Nanobody substitutions at a helical surface of a SelT/SelW/SelH family protein

The nanobody covered a mostly helical surface of a SelT/SelW/SelH family protein from an unclassified Psychrilyobacter. The target sequence may represent a single domain. All structures were computed, and every effect described rests on a model's assessment of the predicted interface, not on measurement.

Target sequence: MKPVLSIEFCISCGYEKRALTLMETFVRLYKNDVSSFNLIPSSGGAFEIKFEDLLIFSKRSEDRFPITEELLRTLDEKIRDKK

Starting nanobody sequence: QVQLQESGGGSVQAGGSLKLSCAASGRTIRFLSIGWFRQAPGQDREFVATIDLFGDTNYADSVKGRFTISRDNAKNTGYLQMNSLKPEDTAVYYCAAGDPDAGGDSDEWDYWGQGTQVTVSS

Predicted starting complex, target first:
Amino acid sequence: MKPVLSIEFCISCGYEKRALTLMETFVRLYKNDVSSFNLIPSSGGAFEIKFEDLLIFSKRSEDRFPITEELLRTLDEKIRDKK
Amino acid sequence: QVQLQESGGGSVQAGGSLKLSCAASGRTIRFLSIGWFRQAPGQDREFVATIDLFGDTNYADSVKGRFTISRDNAKNTGYLQMNSLKPEDTAVYYCAAGDPDAGGDSDEWDYWGQGTQVTVSS
Repeated sequence: MKPVLSIEFCISCGYEKRALTLMETFVRLYKNDVSSFNLIPSSGGAFEIKFEDLLIFSKRSEDRFPITEELLRTLDEKIRDKK
Repeated sequence: QVQLQESGGGSVQAGGSLKLSCAASGRTIRFLSIGWFRQAPGQDREFVATIDLFGDTNYADSVKGRFTISRDNAKNTGYLQMNSLKPEDTAVYYCAAGDPDAGGDSDEWDYWGQGTQVTVSS
């Protein structure tokens, strides 16, 4: 069963461009490896990235935006492990 | 960490061609953008070309139509094909690697090679 990849982002904070840009990269790389890509409007400064049930990045925890290269290396490992 | 090493520089007459290589080691570059910059003596480092992880390219106006950036992720290497070279192309050429959205500002790039000299004589 192919996993779900999601981005939860604070809509009132103006994070939609960051979320859309990151999601474009996810779709272009993982369109054959993921069952769905979810953009989830949220609040409270959220920028939270989940692979299935696993939170792989949390702005709430790290108090920063993710580094795209690091996210992609993590996702690459998780996708390989599912195969 | 990624280590970058340029090669393929040298001297050529105006109108000639050179192909630069940027060999990466340490980690795969497949999640990184590759850029080429150049610096002539007494000048600031100048953006030349970028190629992102999807193969989308961007060029400085001064090199459009003459230079072609490419990458081979299986060989962990980037390339810059330089055609119709002019004396004003004389510079030290630097390979860089960075985040997918790194652009023409050298401050946006995390990894740098040591440079290779290109000299174009009249």

Numbering runs sequentially along each chain, not by an antibody scheme. One side of the target surface comprised T25, R28 and L29, which faced the binder's CDR2. The other comprised T68, E69, L72, R73 and D76, which faced CDR1 and part of CDR3. Each round was compared with the reference, the best design up to that point.

Round 1. The binder received L to F at position 32 in CDR1 and D to E at position 56 in CDR2. L32 had rested against target E69, and D56 had formed a salt bridge with target R28. The predicted effect was to strengthen binding, and the variant became the reference. Both new residues kept those partners, while binder F31 gained contact with target L29. A broader ring or a longer acid may have improved the fit, but their contributions were not separated.

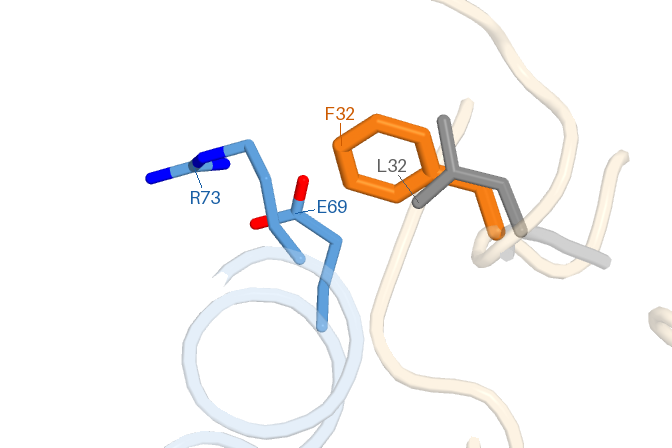
L to F at position 32 beside target E69 and R73, with the old side chain in gray, the new one in orange and target residues in blue. Dashes in these pictures mark polar contacts in a single prediction; only those that persist from model to model count as bonds in the text.

Round 2. F to A at position 31 in CDR1 was paired with P to I at position 100 in CDR3. F31 had lain against target L29, E69, L72, R73 and D76, and P100 against T68. This variant was predicted to bind far worse, and the model could not place it reliably. Alanine probably left the middle of the interface unfilled, although the loss of proline may also have mattered.

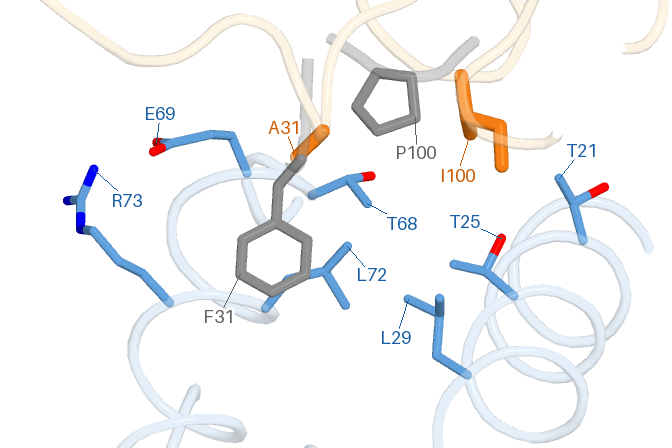
F to A at position 31 and P to I at position 100, with target L29, T68, E69 and L72.

Round 3. CDR2 received L to N at position 53 and F to Y at position 54. L53 had touched target L29, and F54 had covered T25, R28 and L29. One would expect this variant to bind much more weakly than the reference. No dependable complex emerged. Both substitutions brought polar groups toward target L29, where burying them may have been costly.

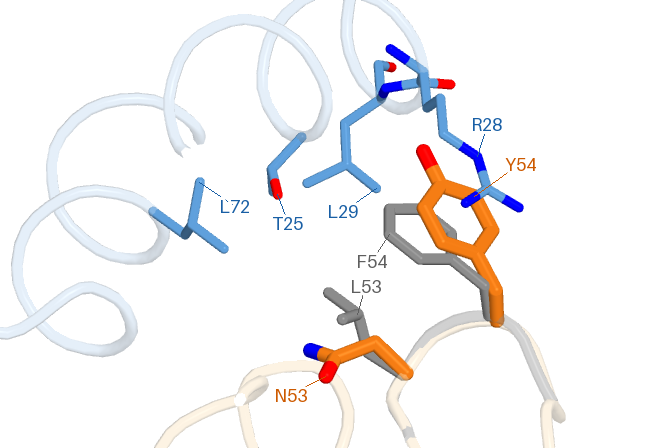
L to N at position 53 and F to Y at position 54, laid onto the earlier design's pose near target T25, R28 and L29.

Round 4. The only substitution was R to Q at position 27 in CDR1. In the reference, R27 formed a salt bridge with target E69 and lay against the similarly charged R73. Relative to that design, glutamine weakened the predicted association and was not kept. Q27 hydrogen-bonded to R73 but lost the salt bridge, suggesting that attraction to E69 had outweighed repulsion from R73.

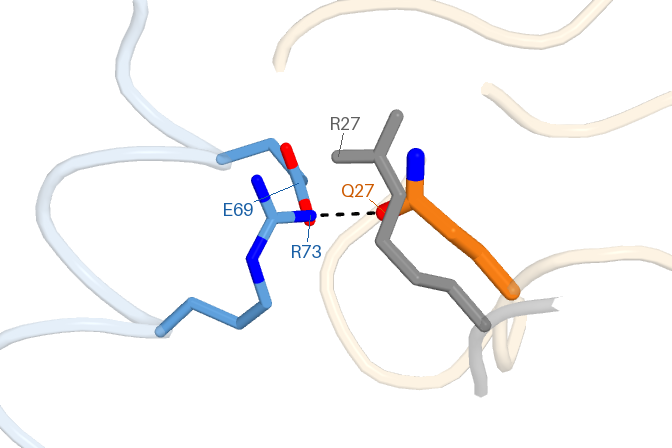
R to Q at position 27, with target E69 and R73.

Round 5. R to Y at position 27 accompanied R to N at position 30, both in CDR1. These arginines had paired with target E69 and D76, respectively. After the substitutions, predicted affinity was far lower, and the binder's placement was uncertain. Removing both positive charges plausibly left the target's acids without adequate partners.

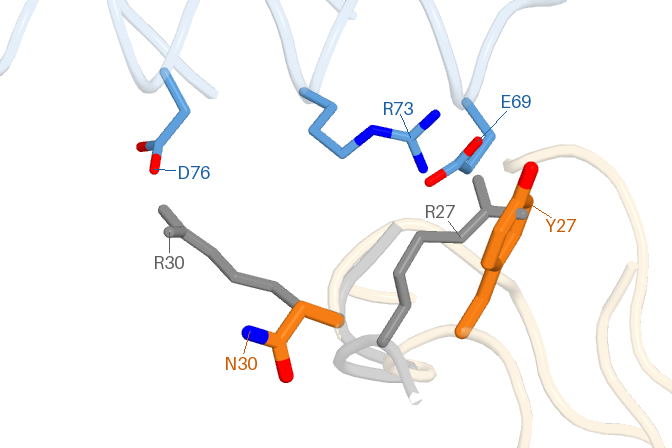
R to Y at position 27 and R to N at position 30, with target E69, R73 and D76.

Round 6. This variant combined F to M at position 32, F to L at position 54 and D to Y at position 101 in CDR3. F32 had touched target E69, F54 had covered T25, R28 and L29, and D101 had no steady partner. In the model, the combination seemed to diminish affinity sharply, leaving no trustworthy binding arrangement. The loss of aromatic surface in both CDR1 and CDR2 was one possible cause.

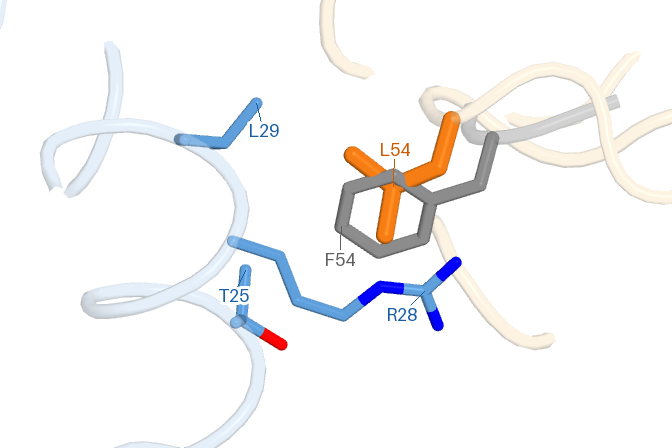
F to L at position 54, with target T25, R28 and L29.

Round 7. F to L at position 31 came with F to E at position 54. The two rings had flanked target L29, with F31 extending to L72 and F54 to R28. Their replacement was predicted to weaken binding greatly, and no complex could be assigned with confidence. Glutamate might in principle have paired with R28, but probably suited neighbouring L29 poorly.

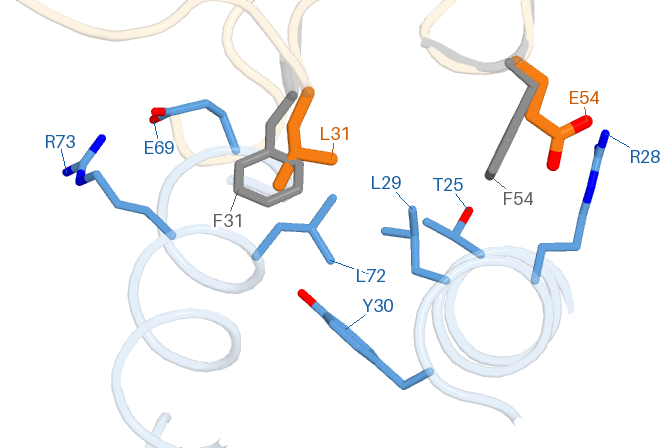
F to L at position 31 and F to E at position 54, laid onto the earlier design's pose near target R28, L29 and L72.

Round 8. The substitutions were R to I at position 30, F to A at position 31 and F to L at position 54. R30 had paired with target D76, and both phenylalanines had contacted L29 and its surroundings. The resulting variant bound far worse in the prediction, without a settled orientation. A charge pair and much nonpolar surface were removed together, so no single cause could be identified.

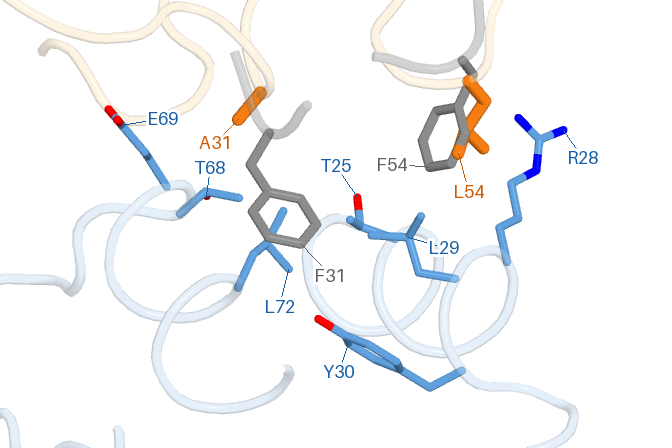
F to A at position 31 and F to L at position 54, with target T25, R28, L29 and L72.

Round 9. F to I at position 31 was tested alone, replacing the ring that spanned target L29, E69, L72, R73 and D76. Much weaker binding than the reference would be expected of this variant, for which the model found no reliable placement. Hydrophobicity alone thus appeared insufficient here. The short, branched isoleucine probably could not reach across the site.

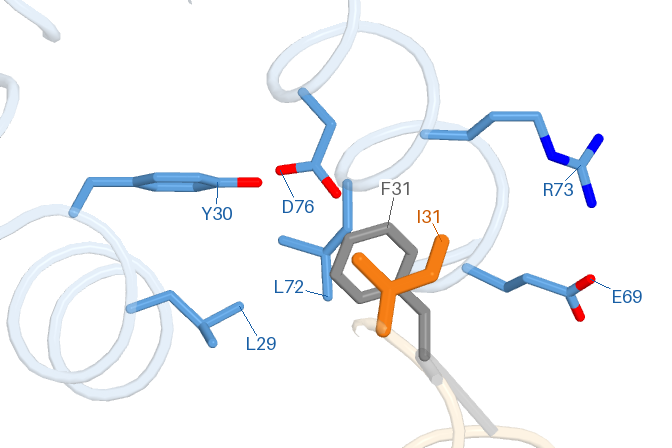
F to I at position 31, with target L29, E69, L72, R73 and D76.

Round 10. R to D at position 27 was combined with F to V at position 31. R27 had paired with target E69, and F31 had occupied the centre of the site. Relative to the reference, the pair greatly weakened the computed association, and the complex was ill defined. Aspartate may have repelled E69, while valine likely shared isoleucine's limited reach.

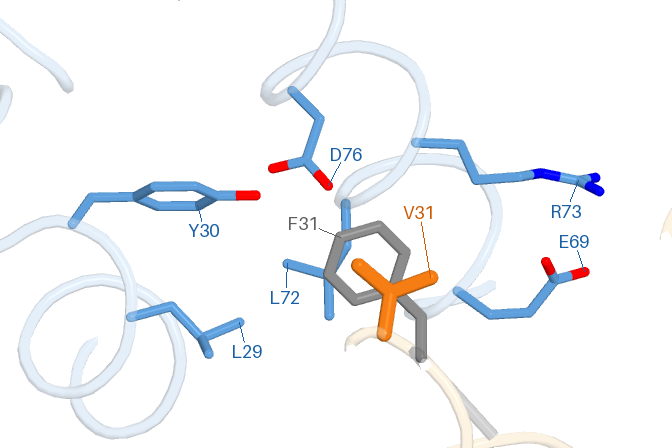
F to V at position 31, with target L29, L72, R73 and D76.

Round 11. CDR2 received F to Y at position 54 and E to L at position 56. Both original residues had engaged target R28, F54 by packing and E56 through a salt bridge. Afterwards, modelled affinity was much lower, with no credible docked arrangement. Leucine could not preserve the charge pair, so the tyrosine hydroxyl was not necessarily responsible.

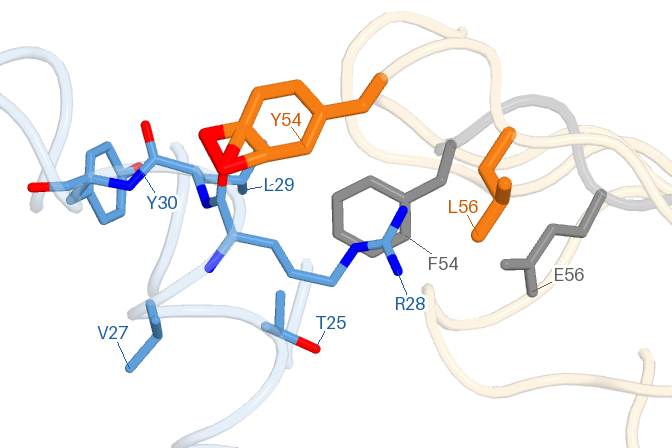
F to Y at position 54 and E to L at position 56, with target T25, R28 and L29.

Round 12. This round joined R to I at position 30, L to F at position 53 and E to D at position 56. The original residues had contacted target D76, L29 and R28, respectively. The set appeared to reduce predicted affinity severely, and the binding geometry was unresolved. Aspartate had paired with R28 in the starting design, so losing the D76 partner or crowding L29 seemed likelier explanations.

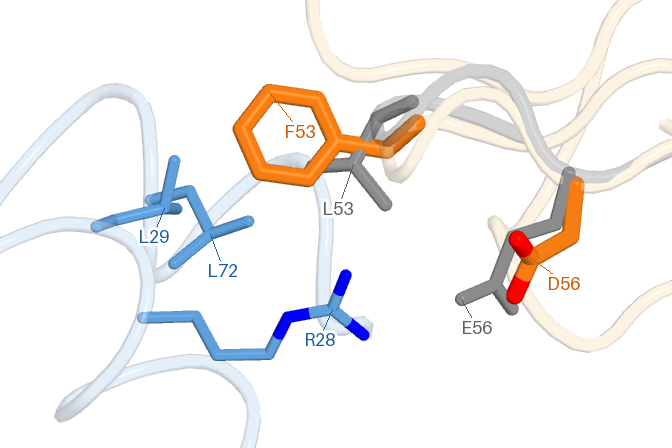
L to F at position 53 and E to D at position 56, laid onto the earlier design's pose near target R28, L29 and L72.

Round 13. R to N at position 27 was paired with L to P at position 53. R27 had engaged target E69 and R73, and L53 had touched L29. The computed effect was a large loss of binding, with no convincing complex. Asparagine removed the charge near E69, and proline may have distorted CDR2.

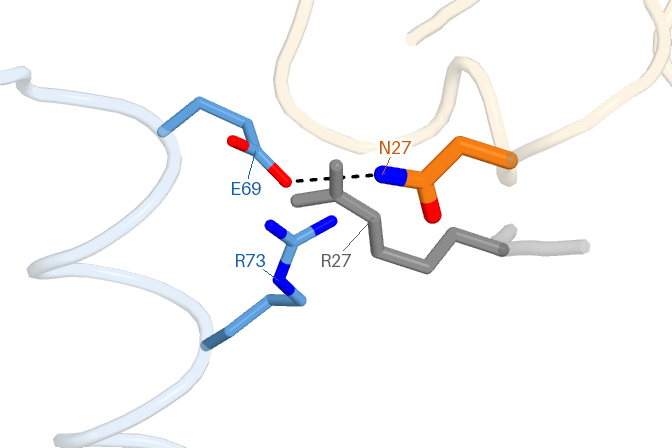
R to N at position 27, with target E69 and R73.

Round 14. F to M at position 32 was tested alone, replacing the ring against target E69. This variant was predicted to bind worse, and the reference from round 1 stood. M32 still touched E69, so the contacts did not explain the difference. A rigid ring may simply have supported the loop better than a flexible chain.

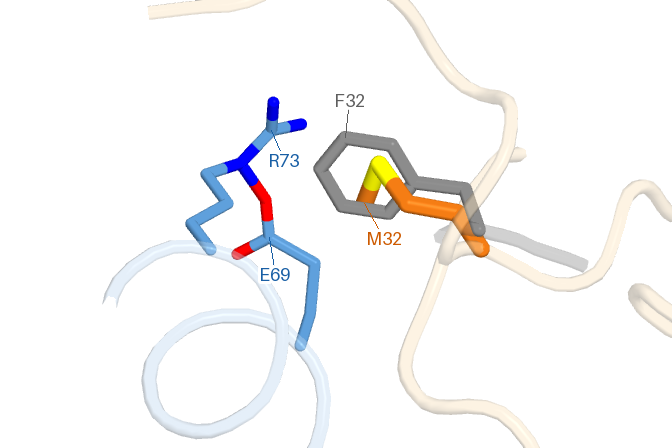
F to M at position 32, with target E69 and R73.

Round 15. F to S at position 31 accompanied P to I at position 100. F31 had stretched from target L29 to D76, and P100 had rested on T68. One would expect far weaker binding from this variant, which the model could not position with any certainty. Serine, like alanine in round 2, was probably too small, although both variants also carried I100.

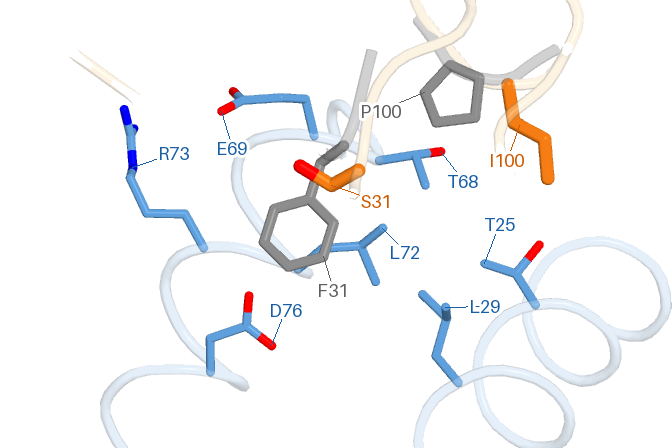
F to S at position 31 and P to I at position 100, with target L29, T68, L72 and D76.

Round 16. The sole substitution was F to R at position 31, where the ring had contacted target L29, E69, L72, R73 and D76. Arginine strengthened the predicted association, and the variant became the reference. R31 lost L29 but lay along E69, L72 and R73 and formed a salt bridge with D76, despite the nearby positive charge of R73. Binder D99 also gained packing and a hydrogen bond with target T68. Arginine apparently supplied the reach that the smaller replacements lacked, together with a complementary charge.

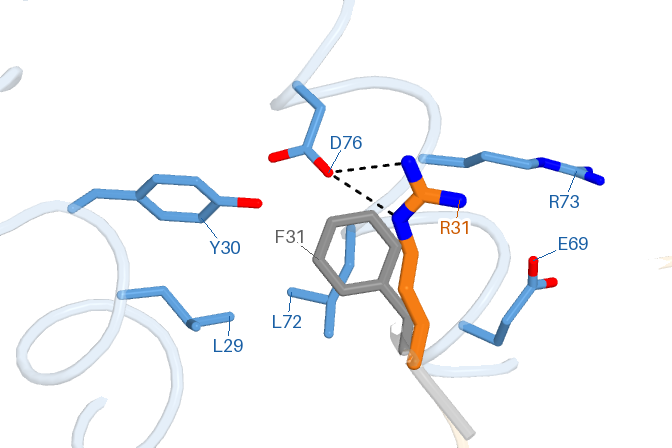
F to R at position 31, with target L29, E69, L72, R73 and D76.

Round 17. F to K at position 32 was combined with F to W at position 54. F32 had touched target E69, while F54 in the current reference covered R28 and L29. After these substitutions, computed affinity was far lower, and no reliable complex was obtained. Lysine may have been a poor stand-in for the ring despite the adjacent acid, or tryptophan may have been too bulky.

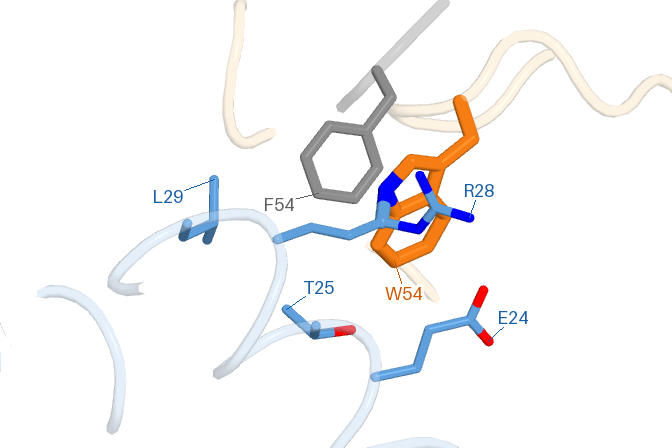
F to W at position 54, with target E24, T25, R28 and L29.

Round 18. L to I at position 53 came with P to V at position 100. L53 had contacted target L29, and P100 had contacted T68. The pair seemed to enhance modelled affinity and was carried forward. I53 only grazed T25, L29 and L72, while V100 retained T68. Binder R31 gained L29 and lost both its packing and its close like-charge approach to R73. Binder D99 exchanged its hydrogen bond to T68 for one to the E69 backbone. The benefit may have come from this resettling, though neither substitution was isolated.

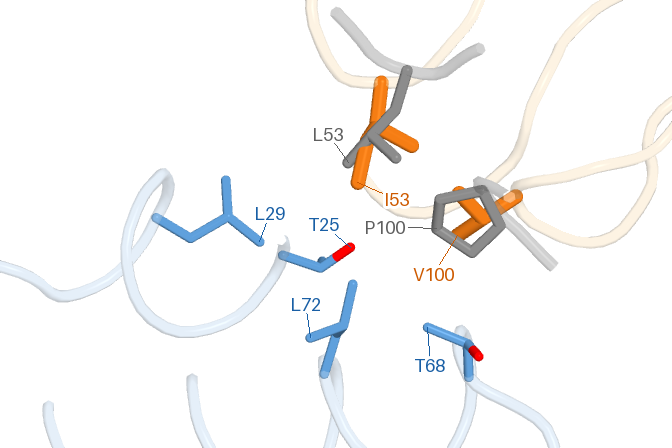
L to I at position 53 and P to V at position 100, with target T25, L29, T68 and L72.

Round 19. CDR1 received R to K at position 27, R to Y at position 30 and I to L at position 34. R27 by now lay against target R73 without pairing with E69, R30 formed a salt bridge with D76, and I34 had no steady target contact. Together the substitutions were predicted to strengthen binding, and all were kept. K27 restored the E69 salt bridge while remaining near R73, Y30 hydrogen-bonded to D76, and L34 still had no steady partner. Binder T28 gained hydrogen bonds to R73, and R31 again packed against it. With R31 already pairing with D76, a charge at position 30 may have become dispensable, although individual contributions remained unknown.

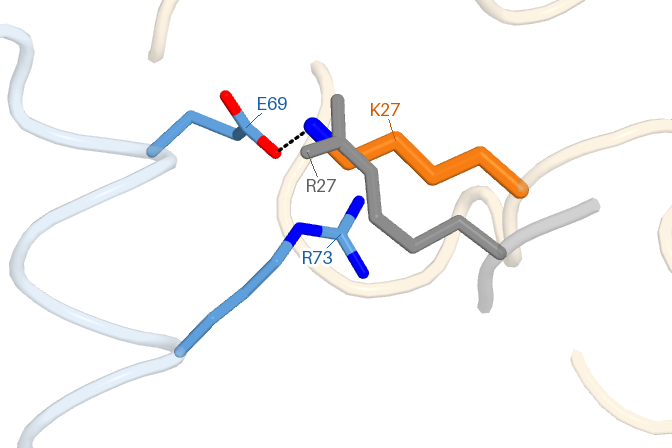
R to K at position 27, with target E69 and R73.

The best design was that of round 19, which accumulated the substitutions of rounds 1, 16, 18 and 19. It had a confidently modelled interface and was predicted to bind far better than the starting nanobody.

Final nanobody sequence: QVQLQESGGGSVQAGGSLKLSCAASGKTIYRFSLGWFRQAPGQDREFVATIDIFGETNYADSVKGRFTISRDNAKNTGYLQMNSLKPEDTAVYYCAAGDVDAGGDSDEWDYWGQGTQVTVSS

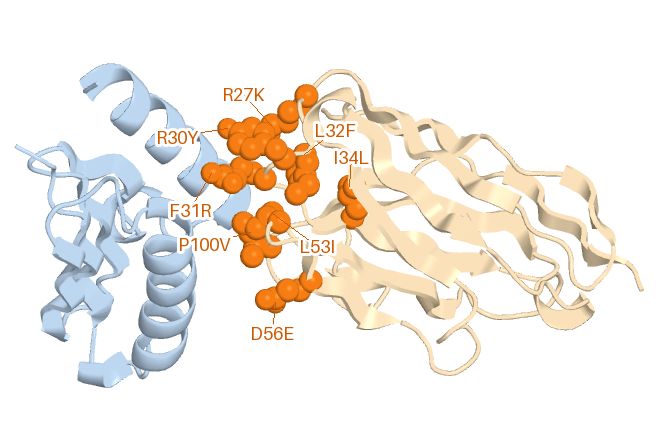
The whole final complex, with the target in pale blue, the binder in pale orange and side chains that differ from the start as orange spheres.

The predictions favored a binder that covered target L29 and L72 while pairing with the surrounding charges. Position 31 called for a side chain with reach, preferably arginine, whose stem crossed the leucines and whose tip met target D76. A positive residue at position 27 suited target E69, as an acid at position 56 suited R28. Phenylalanine was favored at position 32 against E69. It also persisted at position 54 over T25, R28 and L29, although replacements there were tested only in combination. Binder T28 and Y30 supplied hydrogen bonds to R73 and D76, D99 and V100 engaged the region around T68, and a modest aliphatic residue suited position 53. The predictions argued against short side chains at position 31, loss of the charge at position 27 and methionine at position 32. Less directly, they also disfavored polar or bulkier replacements in CDR2 beside target L29.